# Reshaping a nanobody against a Legionella response regulator

A tryptophan sits among helical leucines and isoleucines on our target, a response regulator from Legionella longbeachae, offering a broad ring for a binder to lean on. The binding outcomes here, like the structures, all come from computation, and none has been measured.

Target sequence: MSLQFDRKNRNSTEENIVLSKNTSFAELRILIVDDNPDIIDSLSMLLRCWDVKVQAFNNGTSALTALDEFYPHIVLLDMGIPDIDGCNVAEKIRQNLQYASIKLVALTGWNQETDRVKSKASGFNEHLAKPVDISDLCKLLNKLIIE

Starting nanobody: QVQLVESGGGPVEAGGSLRLSCAASGRTYRNQAFAWFRQAPGKEREFLSVLRWSSGTTSIADSVKGRFTMSRDPAKITVYLQMNGLKPEDTAVYYCAAIFFPPPDGVVEEDEVNDWGQGTQVTVSS

Predicted complex (target, then binder):
């Protein structure tokens, strides 16, 4: 918080202290990686309605490059992105200790058990089937920010 | 993690009113929601109301519409449940809930809740 809680006399100082405590909200950052622009647009709009900072990329290479600058808490990663297999992207993330806290969510059009086993082995925390149900997304995100 | 402390419960005669409070502290998000649930003895937890913090917009369950209203204090992260026309059937433990990603339809399921309060007892005598 800036030194703004000292900008005014009593009102600014006391209200800034109280208002800073009462209005100090956490910032959540989510990265979307999906080559379908309709999915990017719809997820980005929904997440921004929840006051989430969002970046989206249509390929794994650009997403990996962005991690240091954006520092996402959660990555929603399409398994079928065109340049790098989603599992390989997840493995690259998990190999780098600075990204250990990132929660990885696999987005897939396939709901088969073998895909879930492979995604967990690659370091994904959760798995969502496409098309993404808003209720399922809400439940998942609420679960993930606890841990 | 959000810490939620409910207060304002207690005994009340039928037809009376109570205002429950839920004070939130810890990590909060501007667009999160807060909800009230209740659990009567031997029953499952029942959704009552949800409030979206940033807008103050509320939804209320049909079972209590017209009698219960939810509100907030913007100066502190506190939400309220005003309960009027209380009936013995309203006897329950009342729980405050925090939801970081509230569903858009204005109804909250238990597995969508991020954090729960400890609950406050409301007992309505006939």
């Amino acid at each position: 918080m800036s030194l703004q809680f000292d900008r005014k006399n009593r009102n600014s100082t006391e209200e800034n202290i109280v208002l800073s405590k009462n209005t100090s909200f956490a910032e959540l950052r989510i990265l979307i990686v999906d080559d379908n622009p309709d999915i990017i647009d719809s997820l980005s709009m929904l997440l921004r309605c929840w006051d989430v900072k969002v970046q989206a990329f249509n390929n794994g290479t650009s997403a990996l490059t962005a991690l240091d600058e954006f520092y996402p808490h959660i990555v929603l990663l399409d398994m079928g992105i065109p340049d790098i297999d989603g599992c390989n992207v997840a493995e690259k993330i998990r190999q780098n200790l600075q990204y250990a806290s990132i929660k990885l969510v696999a987005l897939t059009g396939w709901n088969q058990e073998t895909d879930r086993v492979k995604s967990k082995a690659s370091g994904f925390n959760e798995h969502l089937a496409k098309p993404v149900d808003i209720s399922d997304l809400c439940k998942l995100l609420n679960k993930l920010i606890i841990e | 993690q959000v810490q939620l402390v409910e207060s304002g419960g207690g005994p009340v005669e039928a037809g009376g009113s109570l205002r429950l409070s839920c004070a939130a502290s810890g990590r909060t998000y501007r667009n999160q929601a807060f909800a009230w649930f209740r659990q009567a003895p031997g029953k499952e937890r029942e959704f009552l109301s949800v409030l979206r913090w940033s807008s103050g917009t509320t939804s209320i369950a049909d079972s209590v519409k017209g009698r219960f209203t939810m509100s907030r204090d913007p100066a502190k992260i506190t939400v309220y449940l005003q309960m009027n026309g209380l009936k013995p059937e309203d006897t329950a433990v009342y729980y405050c809930a925090a939801i970081f990603f509230p569903p858009p339809d204005g109804v909250v399921e238990e597995d969508e809740v991020n954090d729960w309060g400890q609950g406050t007892q409301v007992t309505v005598s006939s």

Numbering runs sequentially along each chain, with no antibody scheme. The tryptophan is target W50. The binder's CDR3 lies beside it, against the helix running from target I134 to I146, while CDR1 meets the target loop around F25 and A26. Each variant carries replacements in the binder and is compared with the parent, the best design up to that point.

## F100I/E109S

Q: Would F100I/E109S, both in CDR3, likely compromise the binder's hold on the target?

A: Unlikely; the predicted hold tightens, and this variant becomes the parent. Like the phenylalanine, binder I100 rests on target I145 and hydrogen-bonds through its backbone to target N142. Binder position 109 only grazes target K139, before and after. The pose shifts, bringing binder N114 against target N142. A branched side chain may fit I145 better than a ring, but the two replacements are not separated.

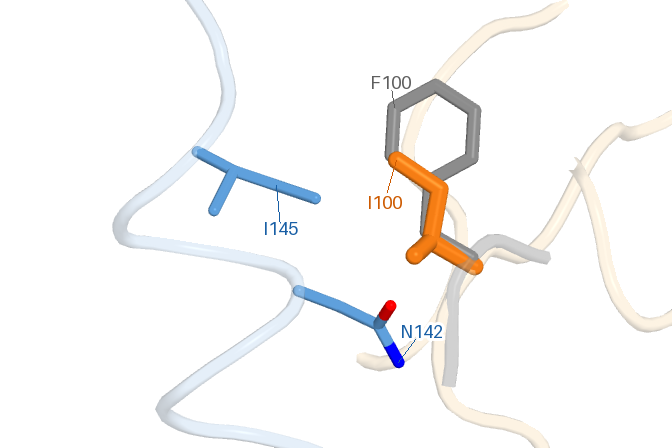
F100I beside target N142 and I145, with the old side chain gray, the new one orange and target residues blue. These views use one predicted model apiece and draw its polar contacts as dashes; a bond that most other predictions lack is treated as absent in the text.

## R30M/F101Y

Q: How does R30M/F101Y change affinity for the target?

A: It probably lowers it sharply, and no reliable pose emerges. In the parent, binder R30 lies on target F25 and forms a salt bridge with target D51. Binder F101 fills a hydrophobic pocket of target L28, W50, V52, C138, L141 and I145. Methionine gives up the charge, while tyrosine brings a hydroxyl into greasy surroundings; either could be costly.

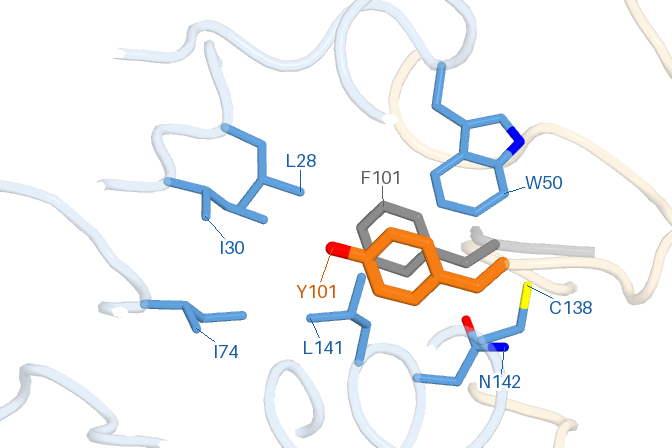
F101Y overlaid on the parent's pose, among target L28, I30, W50, I74, C138, L141 and N142.

## D111Q

Q: Is binding impaired by D111Q?

A: Yes, severely in the prediction, which cannot place the binder with any certainty. Binder D111, in CDR3, lies against target K139 in the parent. Its negative charge may complement the lysine, or its short side chain may help shape the loop. That modest contact alone does not explain so large a loss.

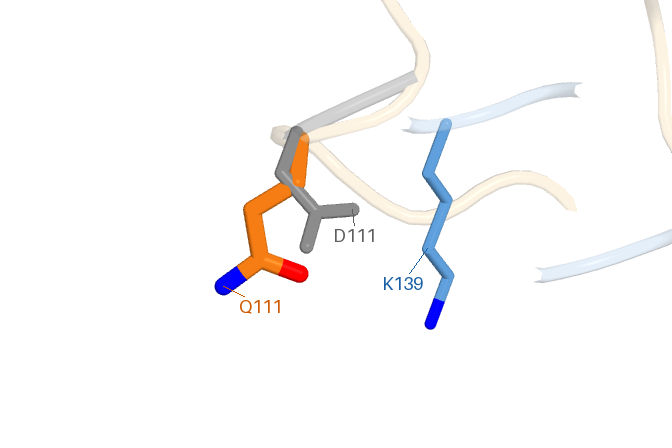
D111Q overlaid on the parent's pose, next to target K139.

## T28I/Y29T

Q: Does T28I/Y29T, in CDR1, render the binder less effective?

A: Yes, it is predicted to bind less well. Binder I28 keeps the backbone hydrogen bond to target A26, adds another to target S24 and leans on target F25. Binder Y29 had rested on target L28 and hydrogen-bonded to target H73, whereas threonine only skims target F25 and A26. As the pose shifts, target D51 trades its salt bridge with binder R30 for a hydrogen bond with binder S54. Losing the tyrosine's reach plausibly outweighs the gains.

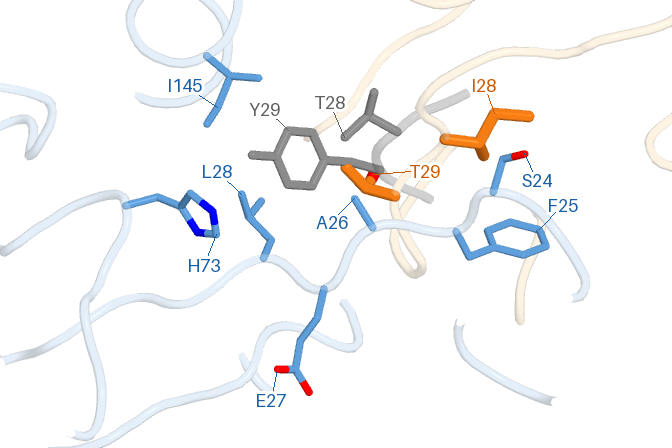
T28I/Y29T with target S24, F25, A26, E27, L28, H73 and I145.

## T28Y/R30V

Q: Which label suits T28Y/R30V: beneficial, detrimental or neutral?

A: Strongly detrimental, as modelled, with no dependable pose. The replacements put a bulky ring where binder T28 pairs its backbone with target A26, and remove the arginine that reached target F25 and D51. Either might unsettle CDR1.

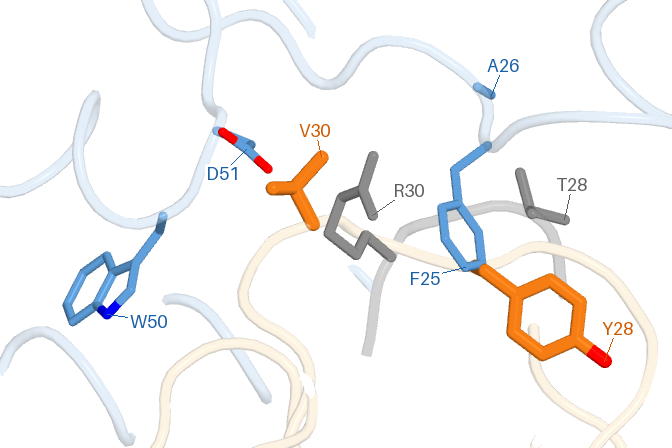
T28Y/R30V overlaid on the parent's pose, near target F25, A26, W50 and D51.

## Y29R/F101G

Q: Is the Y29R/F101G variant a stronger binder than the parent?

A: No, it is predicted to be far weaker, and its placement is uncertain. Glycine at binder 101 leaves nothing to fill the pocket by target W50 and makes CDR3 more flexible. Arginine at binder 29 swaps the ring on target L28 for a charged chain. The emptied pocket is a natural suspect, though not tested alone.

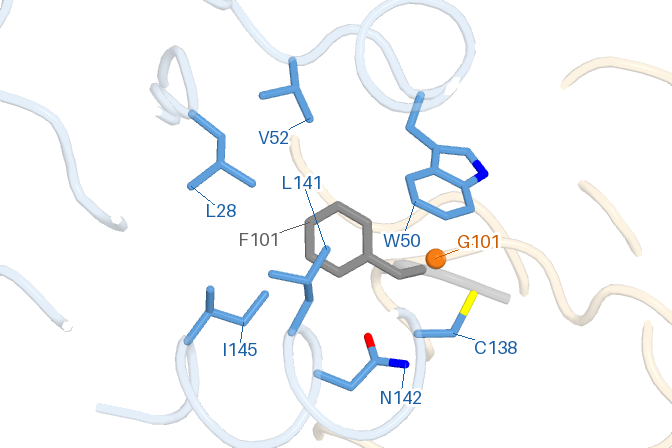
F101G overlaid on the parent's pose, with target L28, W50, V52, C138, L141, N142 and I145.

## I100Q/P103I

Q: Would I100Q/P103I likely loosen the binder's hold?

A: Yes, likely by a wide margin; no convincing complex is predicted. Glutamine is a polar substitute for binder I100, which covered hydrophobic target I145. Binder P103 scarcely reached target C138, but proline restricts the backbone, so its removal could disturb the neighboring CDR3 contacts.

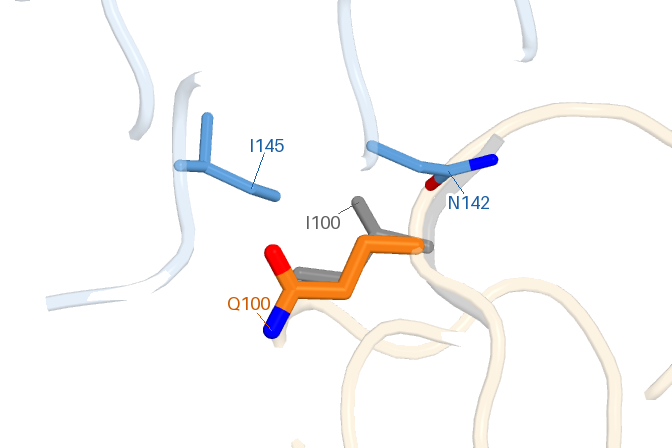
I100Q overlaid on the parent's pose, beside target N142 and I145.

## T28I/E112F

Q: What does T28I/E112F do to affinity?

A: It probably raises it, and this variant becomes the parent. Binder I28 lies on target T23 and F25, with backbone hydrogen bonds to target S24 and A26. Binder F112 keeps the glutamate's contact with target K139 and backbone bond to target N142, and also reaches target C138. Added nonpolar contact at either position could explain the gain.

The pose shifts and binder R30 loses its salt bridge, which therefore seems dispensable. T28I appearing here also casts suspicion on Y29T in the earlier pair.

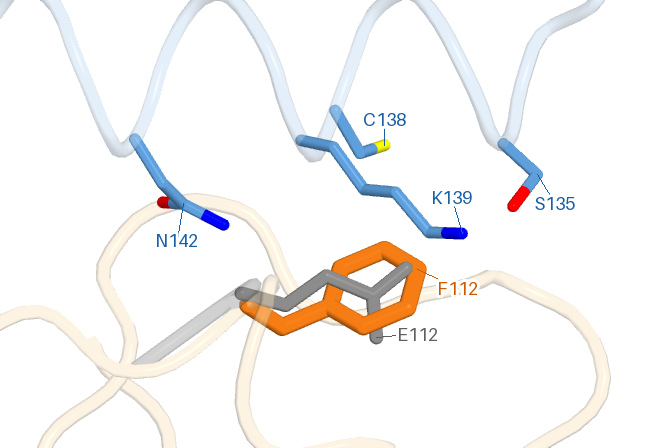
E112F with the old binder overlaid on the new pose, against target S135, C138, K139 and N142.

## N114V

Q: Does N114V impair binding?

A: Not at all; predicted binding is enhanced, and V114 is carried forward. Binder N114, late in CDR3, touched target N142 and I146 and hydrogen-bonded to the N142 backbone. Valine keeps both packing partners and gives up the bond. The credit belongs to this lone replacement, presumably because a nonpolar side chain suits target I146 better than an amide does.

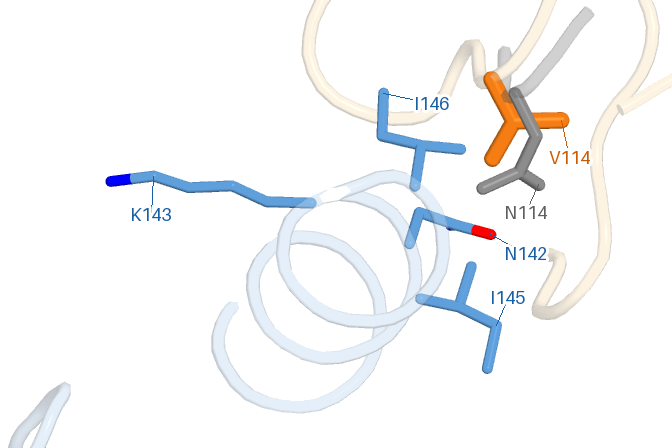
N114V beside target N142, K143, I145 and I146.

## P102T/P103A

Q: Does P102T/P103A make the binder less effective?

A: Yes, far less by prediction, with no trustworthy pose. Binder P102 only brushed target W50 and C138, and binder P103 only C138. Such light contacts hardly account for the loss. More plausibly, one or both prolines hold the loop so that binder F101 enters its pocket.

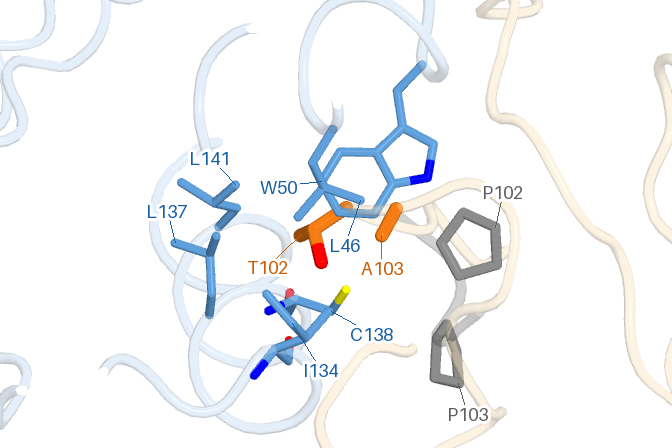
P102T/P103A overlaid on the parent's pose, near target L46, W50, I134, L137, C138 and L141.

## P102L/D105P

Q: Is P102L/D105P beneficial, detrimental or neutral?

A: Neutral in the model, so the parent stays. Binder L102 brushes target W50 and C138 as the proline did, binder 105 makes no lasting contact either way, and framework I77 of the binder newly meets target T23. Proline at 102 is thus replaceable in this pairing, which points toward P103 in the previous loss without proving it.

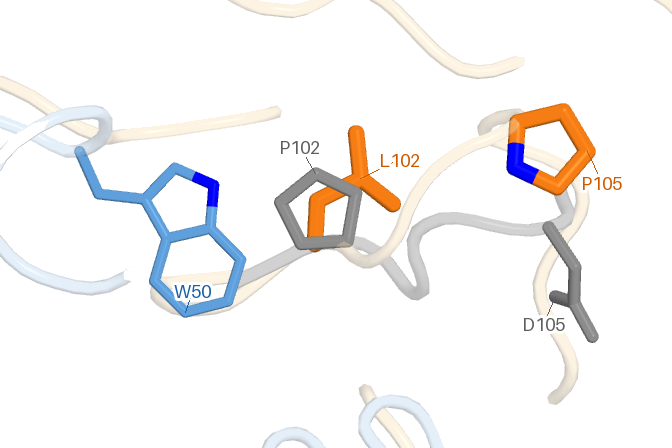
P102L/D105P with target W50.

## I99L/I100S

Q: Does the I99L/I100S variant bind more strongly than the parent?

A: No, its computed binding is much weaker. Binder 99 grazes target N142 with either side chain. Binder S100 keeps the backbone bond to N142 but no longer covers target I145. Binder Y29 also leaves I145 and binder F112 leaves target S135, although binder I77 gains target T23. Both variants with a polar residue at 100 fare badly, suggesting that I145 needs hydrophobic cover.

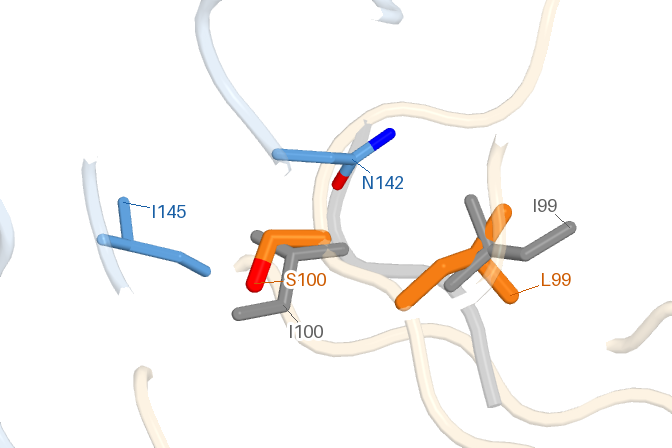
I99L/I100S beside target N142 and I145.

## N31P/S109E

Q: Would N31P/S109E likely weaken the hold on the target?

A: Unlikely; the hold probably stays about the same, and the parent is kept. Binder N31 had no stable contact, while proline touches target F25. The restored binder E109 forms a salt bridge with target K139. Binder Y29 gains target E27 and H73, and binder P104 gains target S135. Extra contacts need not pay: exposed salt bridges, for instance, compete with water.

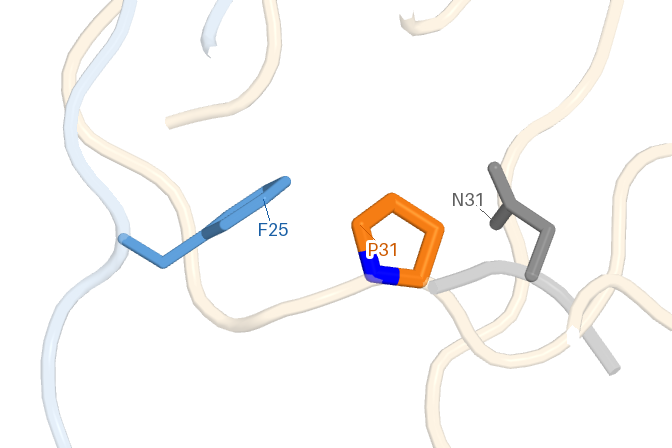
N31P next to target F25.

## N31P

Q: How does N31P alone change affinity?

A: It probably leaves it unchanged, and is not adopted. Binder P31 again meets target F25, to no apparent benefit. Comparing the two N31P variants suggests that position 109 matters little, so F100I is the likelier source of the first gain.

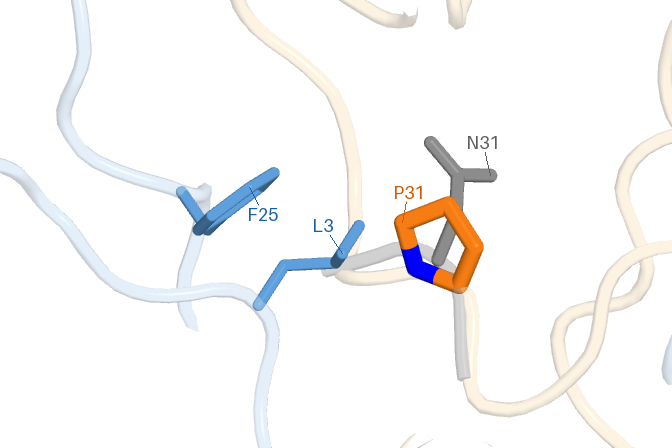
N31P with target L3 and F25.

## Q32F

Q: Is binding impaired by Q32F?

A: Yes, the model predicts that it is. Neither glutamine nor phenylalanine at this CDR1 position holds a lasting target contact. Binder I28 gains target T23 while binder F112 loses target S135. These changes offer no clear explanation; the ring may disturb the binder's own loops.

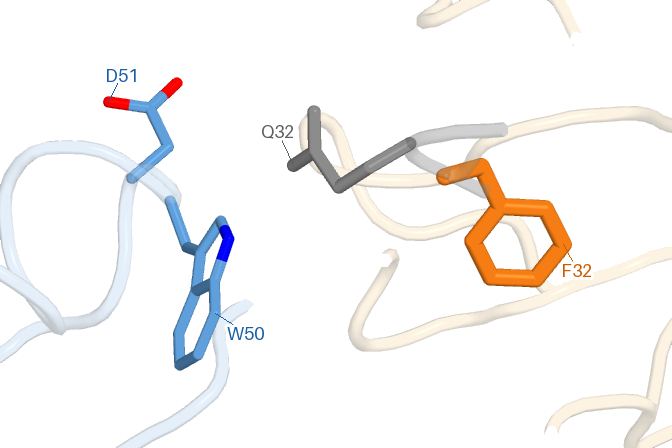
Q32F near target W50 and D51.

## R30S/F112N

Q: Does R30S/F112N render the binder less effective?

A: No; it is predicted to be about equally effective, and the parent stands. Binder S30 gives up the arginine's contact with target F25 but hydrogen-bonds to the backbones of target A26 and D51. Binder N112 retains the backbone bond to target N142 while losing the ring's contacts with target S135, C138 and K139.

Elsewhere, binder I28 and N31 gain target T23 and L28 respectively, binder R52 bonds to the backbone of target C49, and binder F101 loses target C138. Gains may offset losses, so neither R30 nor F112 looks indispensable.

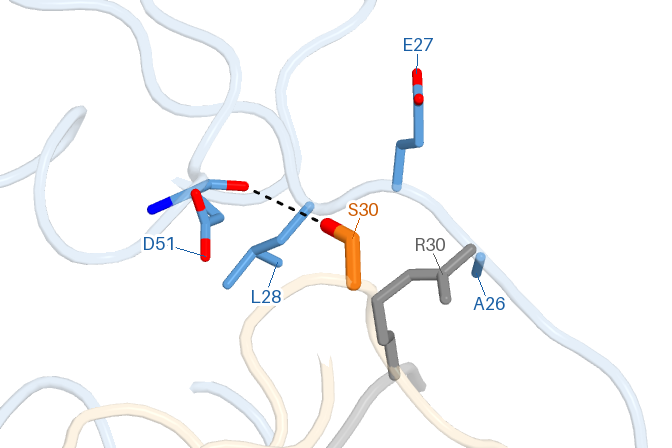
R30S with the old binder overlaid on the new pose, beside target A26, E27, L28 and D51.

## Y29I

Q: Beneficial, detrimental or neutral: which describes Y29I?

A: Detrimental, by prediction. Binder Y29 rests on target A26, L28 and I145, which isoleucine only skims, and a new contact between binder I28 and target T23 does not compensate. Hydrophobicity alone seems insufficient here. Together with the threonine and arginine variants, this suggests a need for a long, flat ring.

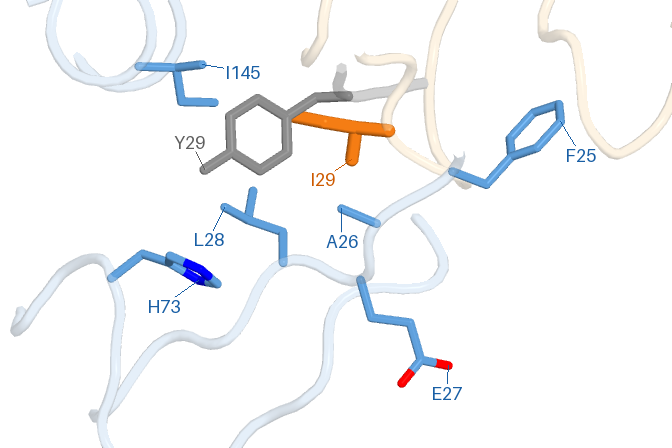
Y29I with target F25, A26, E27, L28, H73 and I145.

## The resulting design

The best design overall carries T28I/F100I/E109S/E112F/N114V. It is predicted to bind far better than the starting nanobody, with a confidently modelled interface.

Its sequence: QVQLVESGGGPVEAGGSLRLSCAASGRIYRNQAFAWFRQAPGKEREFLSVLRWSSGTTSIADSVKGRFTMSRDPAKITVYLQMNGLKPEDTAVYYCAAIIFPPPDGVVSEDFVVDWGQGTQVTVSS

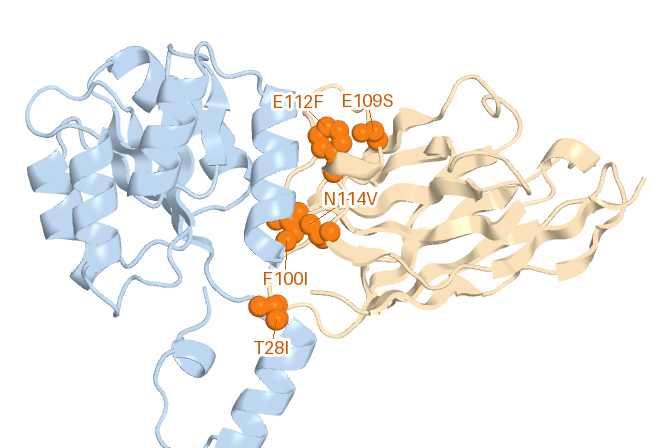
The whole final complex, with the target pale blue, the binder pale orange and side chains that differ from the start as orange spheres.

## What this target wants

The predictions favor a largely hydrophobic interface secured by backbone hydrogen bonds to target A26 and N142. At its center, binder F101 fills the pocket by target W50, although its replacements were only tried in pairs. Around it, they favor tyrosine at binder 29 across target L28 and I145, isoleucine at 100 on target I145, valine at 114 on target I146, and aspartate at 111 beside target K139. Binder I28 and F112 help as a pair, while positions 30, 31 and 109 allow some variation.

The predictions argue against polar residues at binder 100, smaller side chains at 29, glutamine at 111 and phenylalanine at 32, and for caution in replacing F101 or P103. Salt bridges at the rim, to target D51 or K139, appear to be optional.